Designing a minibinder against a Halomonas peptidase-domain protein

A methionine stands on a strand of the target, where side chains from both helices and a connecting loop of the starting binder converge on it. The target is a peptidase S24/S26A/S26B/S26C domain-containing protein from Halomonas, and the binder has 94 residues. All structures and effects here come from a structural model, so they are plausible predictions that no experiment has checked.

Target sequence: MSHTITRRNTYALRIRGDRMRDCNLFDGDVIIIHRHQHDAHQETAVATINQREVALKQLSISRLGIHLWPEDAAMPEVFLHNCDIQVLGMVMGVAHHATETRHH

Starting binder: EILFFFDIEKATVSSVVDFMRKLIIDLGYPDEFIFMIGNALENVKNDKKLLKIFKKALIIFFKELIEENKEEYKKDIEETKELIKEAIKLIKKQ

Folding the sequences together gives this model.
Amino acid sequence: MSHTITRRNTYALRIRGDRMRDCNLFDGDVIIIHRHQHDAHQETAVATINQREVALKQLSISRLGIHLWPEDAAMPEVFLHNCDIQVLGMVMGVAHHATETRHH
Amino acid sequence: EILFFFDIEKATVSSVVDFMRKLIIDLGYPDEFIFMIGNALENVKNDKKLLKIFKKALIIFFKELIEENKEEYKKDIEETKELIKEAIKLIKKQ
Repeated sequence: MSHTITRRNTYALRIRGDRMRDCNLFDGDVIIIHRHQHDAHQETAVATINQREVALKQLSISRLGIHLWPEDAAMPEVFLHNCDIQVLGMVMGVAHHATETRHH
Repeated sequence: EILFFFDIEKATVSSVVDFMRKLIIDLGYPDEFIFMIGNALENVKNDKKLLKIFKKALIIFFKELIEENKEEYKKDIEETKELIKEAIKLIKKQ
């Protein structure tokens, strides 16, 4: 059995409280994270914070929250602890491709 | 292609159960499932309506997992059981 799986997920989060102010994240700010995984081992992710896009080299999701590692090494990593955010919603997309079809 | 979305402001017991099934059973997103439970617990300290919805949904979902006896979800079940215990403690302190 052979197939290609594409996963496209979007997480919508709102900053709650003032503990993230040192990262320039303020109460009520909305963060949209787009995560795109294809070919099982290829993943890209982008966070949109106050209309600014931040490319991520890695993100990690756990019981405690979401950890973000920006691609730009000059930018600090950010941990969004569940006590500092409210999940507004998620969109999860899964596509299976039984044959390789290209749109070029 | 399967698309699924979840909106916490429109959450109902049924929609949360469906979301949990999609994440853990149908699509294989156990990390997002556990993250959502943890976030719900942090938010429900001050929202009794949302707490009732998530509590009921967790009980229903957990019963379904036990009846299906699915060993492949054992780790996620144990973490879910701990989150439920934590949520019950928060309700009793009110």

Substitutions always refer to the binder. Each mutant is made from, and compared with, the reference, meaning the best design so far.

1. What does Phe35Arg do in the binder's second helix? The predicted effect is strongly negative. The phenylalanine rests among the target's Leu13, Ile61, Gly65, Ile66, Ile85, Val87 and Met90, whereas the mutant finds no reliable pose. This greasy pocket probably cannot accommodate a charge.

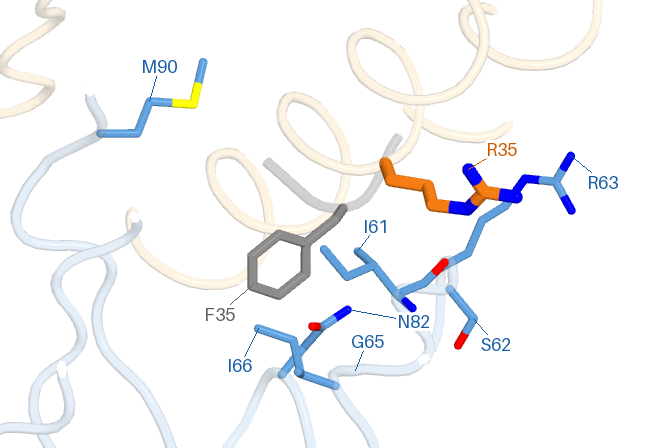
Phe35Arg near target Ile61, Ile66 and Met90, with the old side chain gray, the new one orange and target residues blue. Throughout, dashed lines are the polar contacts of just the one model drawn; the text follows the consensus of the predictions, so the two can differ.

2. How does Glu32His + Asn43Gly fare, in the same helix? It scores below the reference. Binder Glu32 forms a salt bridge with target Arg35 and a hydrogen bond with Tyr11, while binder Asn43 hydrogen-bonds to target Arg16. The mutant's placement is uncertain, and either losing the acid or removing the amide could be responsible.

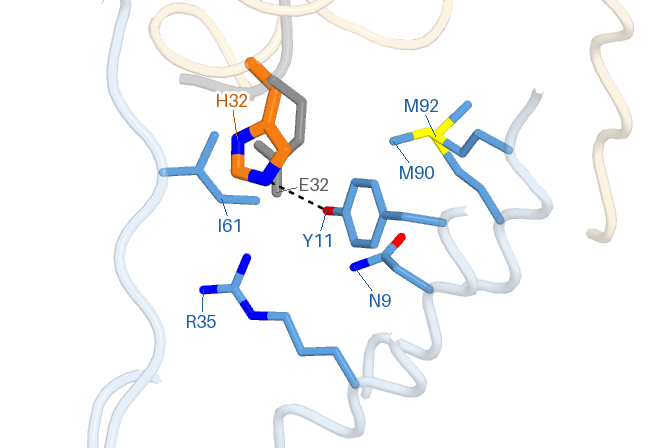
Glu32His beside target Tyr11, Arg35 and Met92.

3. What follows from Leu3Met + Glu42Met? Computed binding is essentially unchanged, and the reference stays. Met3, on the binder's strand, picks up target Gly93, and binder Met42 lies against target Asn82 and Cys83 as the glutamate does. That contact apparently needs no charge.

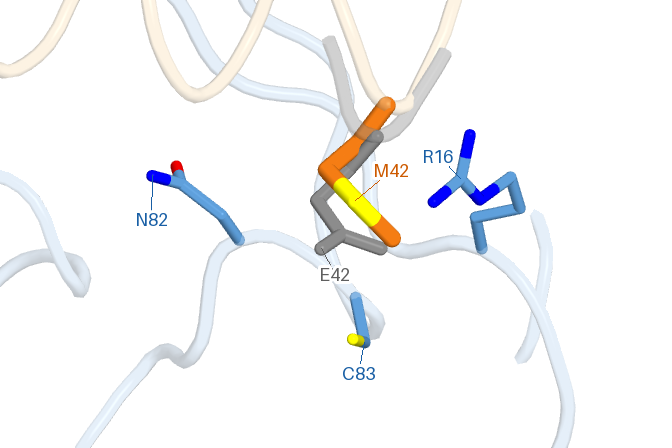
Glu42Met with target Arg16, Asn82 and Cys83.

4. How does Met36Phe + Asn43Gln compare? The modelled interaction gets weaker. At position 36, the ring keeps target Met90 but loses Val87. At 43, the longer amide still touches target Gln86 but drops the hydrogen bond to Arg16. Either loss may matter.

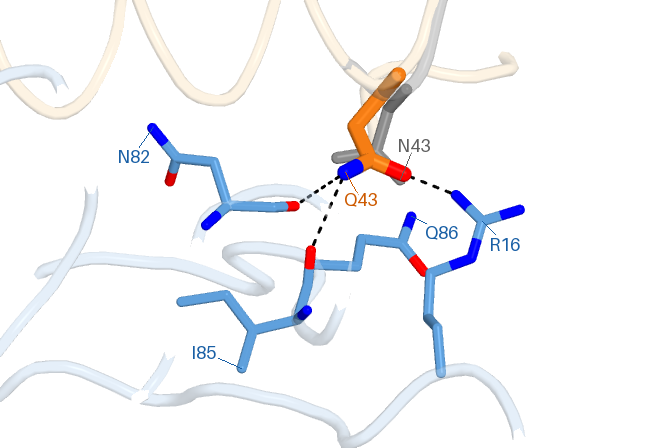
Asn43Gln with target Arg16, Ile85 and Gln86.

5. What happens with Ile2Met + Glu32Trp? Computed binding goes down, and no pose is convincing. Binder Ile2 only grazes target Met92, so the likelier cause is the tryptophan, which cannot replace the salt bridge to target Arg35. The pairing leaves this unproven.

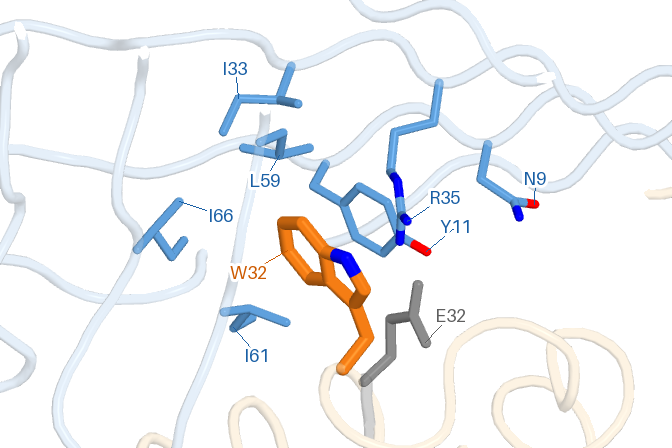
Glu32Trp among target Tyr11, Arg35 and Ile61.

6. What is the effect of Leu27Tyr, in the first helix? It is computed to be favorable, and this mutant becomes the reference. The leucine brushes target Arg7 and Met92, and the tyrosine only brushes Arg7, so these contacts do not explain the gain.

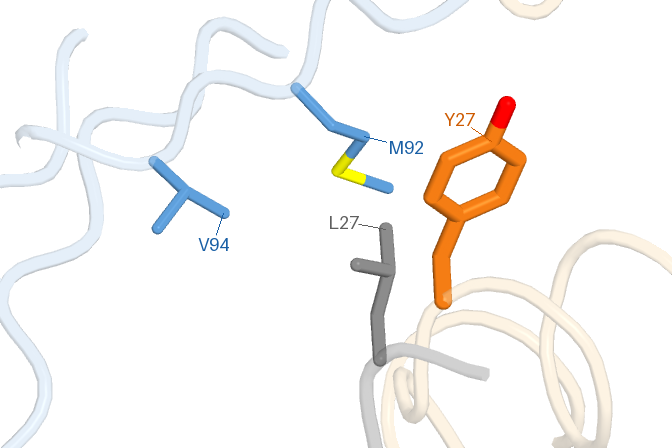
Leu27Tyr near target Met92 and Val94.

7. How does Tyr29Leu, in the following loop, compare? It scores far below the reference. The tyrosine spans target Arg7, Asn9 and Met92, while leucine reaches only Met92. The backbone hydrogen bond from binder Gly28 to target Arg7 also disappears, suggesting that the long ring positions the whole loop.

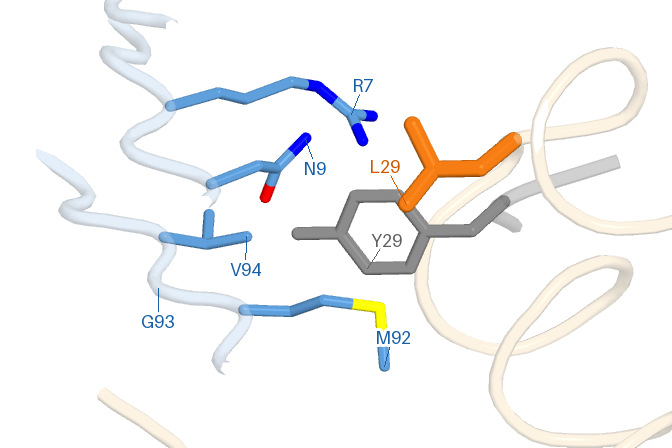
Tyr29Leu with target Arg7, Asn9 and Met92.

8. And Leu3Asn + Tyr29Met? The predicted effect is negative. Binder Asn3 settles against target Val91, and binder Met29 keeps target Asn9 and Met92. However, target Arg7 again loses both its contact with position 29 and its bond to binder Gly28. This fits a preference for the ring, although two positions change.

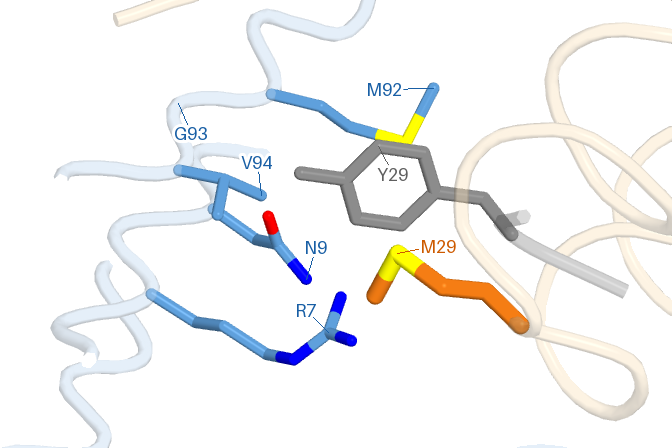
Tyr29Met with target Arg7, Asn9 and Met92.

9. What comes of Glu1Arg + Asn39Arg? Computed binding falls sharply, leaving no dependable pose. Binder Glu1 scarcely meets the target, but Asn39 hydrogen-bonds to target Asn82 and to the backbone of Ile85 and Val87. Arginine is probably too long for that network, though the charge reversal at position 1 may contribute.

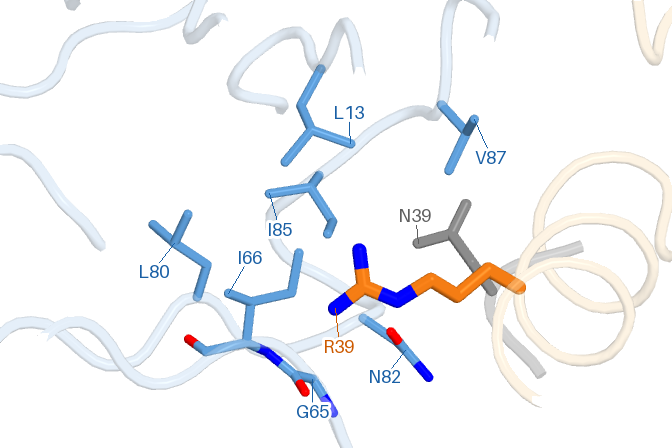
Asn39Arg among target Asn82, Ile85 and Val87.

10. How does the pocket respond to Phe35Glu? The modelled interaction gets much weaker, and the model cannot place the binder with confidence. With both charges now tried, the likely problem is burying any charged group where the ring meets target Ile61, Ile66 and Val87.

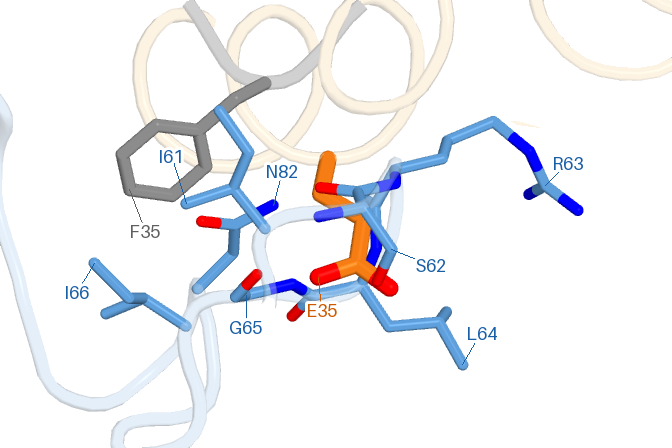
Phe35Glu laid onto the earlier pose, near target Ile61, Ile66 and Asn82.

11. What about Ile2Val + Phe35Trp? This mutant scores above the reference and replaces it. Binder Val2 keeps the backbone hydrogen bond to target Met92. The tryptophan occupies the same pocket, reaches target Tyr11 and hydrogen-bonds to Asn82, while binder Asn39 gains a bond to that residue's backbone. A larger ring seems to fit, but neither substitution can be credited alone.

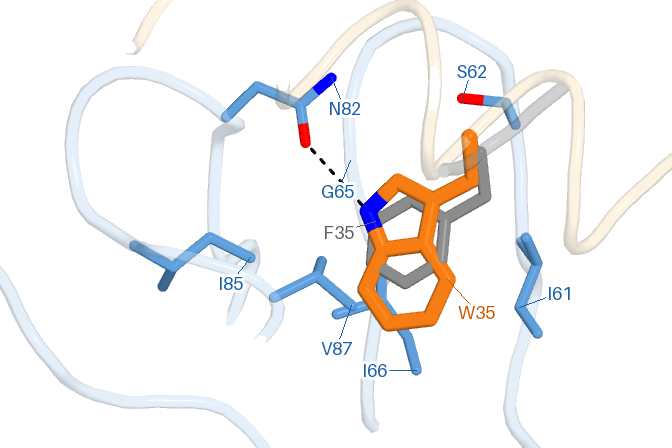
Phe35Trp among target Ile61, Ile66, Asn82 and Val87.

12. What does Asp31Leu do, early in the second helix? It is computed to be highly unfavorable, with no trustworthy pose. The aspartate makes only glancing contact with target Ile61, which cannot explain so large a drop. It may instead stabilize the start of its helix, as acidic residues often do.

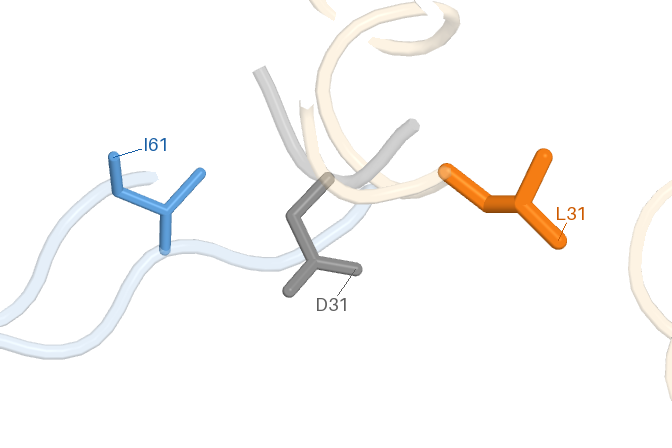
Asp31Leu laid onto the earlier pose, beside target Ile61.

13. Where does Ser14Glu + Trp35Phe lead? Computed binding goes up, giving a new reference. Position 14 has no lasting target contact before or after, and the restored phenylalanine gives up target Tyr11, Met90 and the hydrogen bond to Asn82. Meanwhile binder Phe19 and Leu23 gain target Met92, and the backbone of binder Tyr27 bonds to target Arg7. The first helix may sit better, but which substitution helps is unclear.

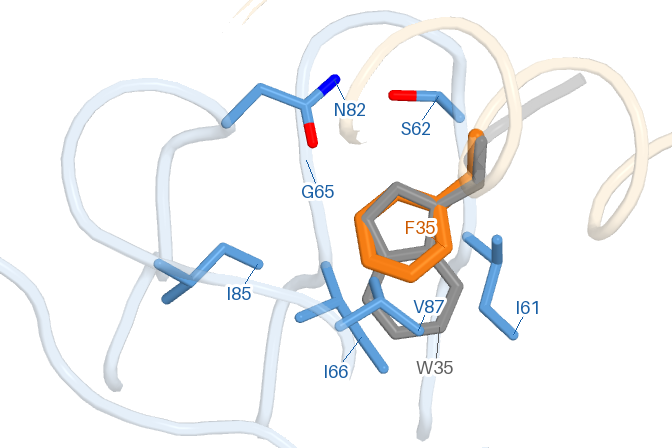
Trp35Phe among target Ile61, Ile66, Asn82 and Val87.

14. What happens on reversing an earlier substitution with Tyr27Leu? The predicted effect is strongly negative. In this reference the tyrosine lies on target Met92 and Val94, whereas leucine retains only the backbone bond to Arg7. Tyrosine is now favored in both directions, perhaps because its ring covers more nonpolar surface.

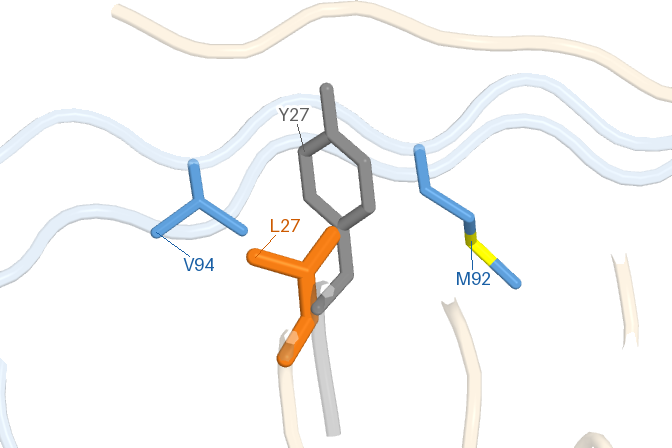
Tyr27Leu near target Met92 and Val94.

15. What does Asn43Gln do alone? Computed binding drops steeply. Glutamine keeps the hydrogen bonds to target Arg16 and the Ile85 backbone but no longer packs against Arg16. Binder Phe19 also loses target Met92, while binder Phe4 gains target Met90. These modest changes explain little, though the extra length may shift the binder.

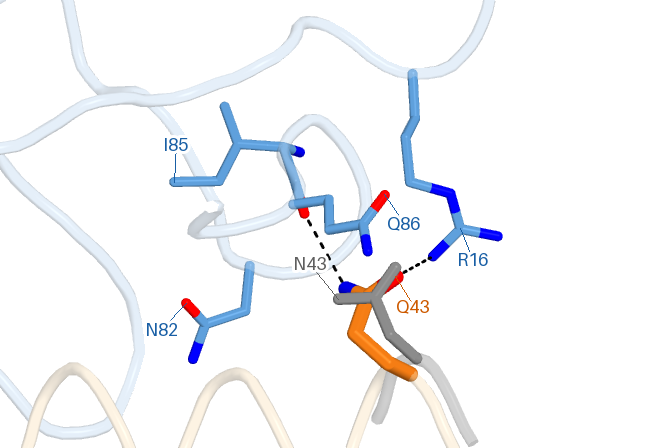
Asn43Gln with target Arg16, Ile85 and Gln86.

16. How does Ile34Ala fare? It scores level with the reference, which is retained. Alanine still touches target Arg63, as binder Glu82 and Leu83 now do, while the first helix loses some contact with target Met92 and Arg7. Bulk at position 34 appears dispensable.

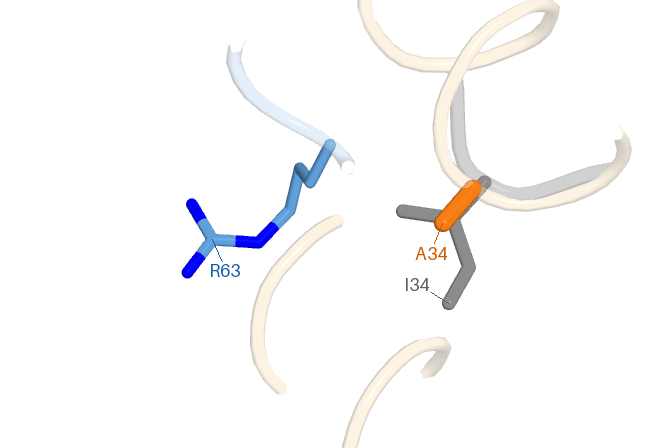
Ile34Ala beside target Arg63.

17. What results from Glu1Asp + Ile34Gln? The modelled interaction gets stronger, and both substitutions enter the reference. The binder's first residue moves from target Val91 to Ala95. Glutamine keeps the contact with target Arg63, joined by binder Leu83. A polar neighbor may suit that arginine, but the two effects cannot be separated.

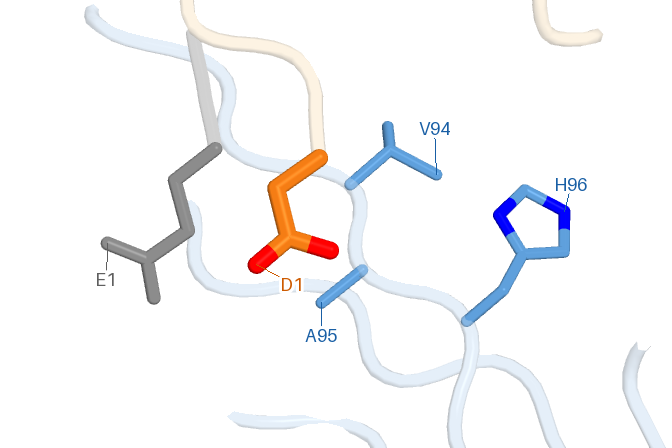
Glu1Asp near target Val94, Ala95 and His96, with the old binder laid onto the new pose.

18. What does Phe4Val + Glu86Gln do? It is computed to be very unfavorable. Binder Val4 still touches target Met92 but lacks the backbone hydrogen bond to it, and binder Val2 loses its own to target Val94, suggesting looser strand pairing. In the fourth helix, neutralizing binder Glu86 removes a salt bridge to target Arg63. Either change could account for the decline.

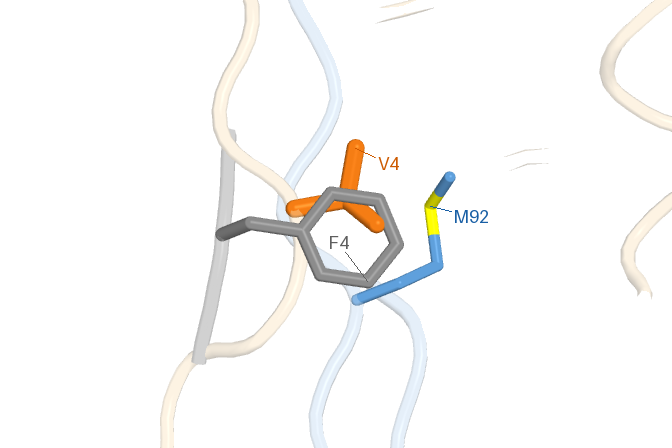
Phe4Val beside target Met92.

The best design overall is mutant 17, which carries Glu1Asp + Ile2Val + Ser14Glu + Leu27Tyr + Ile34Gln. It scores far above the starting binder, and its interface is modelled with confidence.

Final binder: DVLFFFDIEKATVESVVDFMRKLIIDYGYPDEFQFMIGNALENVKNDKKLLKIFKKALIIFFKELIEENKEEYKKDIEETKELIKEAIKLIKKQ

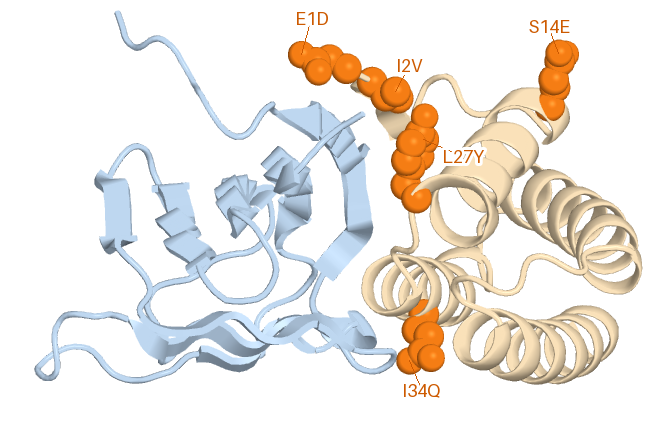
The final complex, with the target pale blue, the binder pale orange and side chains that differ from the start as orange spheres.

The predictions favor an aromatic ring at binder position 35, in the pocket lined by target Leu13, Ile61, Ile66 and Val87. Phenylalanine and tryptophan both serve, while either charge is strongly disfavored. They also favor tyrosines at binder positions 27 and 29, covering the target surface around Arg7, Met92 and Val94. Nearby, the binder's first strand and the loop after it pair through their backbone with target Leu88, Met90, Met92 and Val94, with binder Phe4 resting on target Met92.

Around this core, the model prefers short amides at binder positions 39 and 43 and aspartate at 31. Glutamates at 32 and 86 meet target Arg35 and Arg63, although the evidence for these acids and for Asn39 comes only from paired substitutions. Binder positions 3, 34 and 42 appear more tolerant. On these predictions, a designer should avoid charging the pocket, swapping the tyrosines for aliphatic residues, lengthening the asparagines or removing the interface acids at 31, 32 and 86.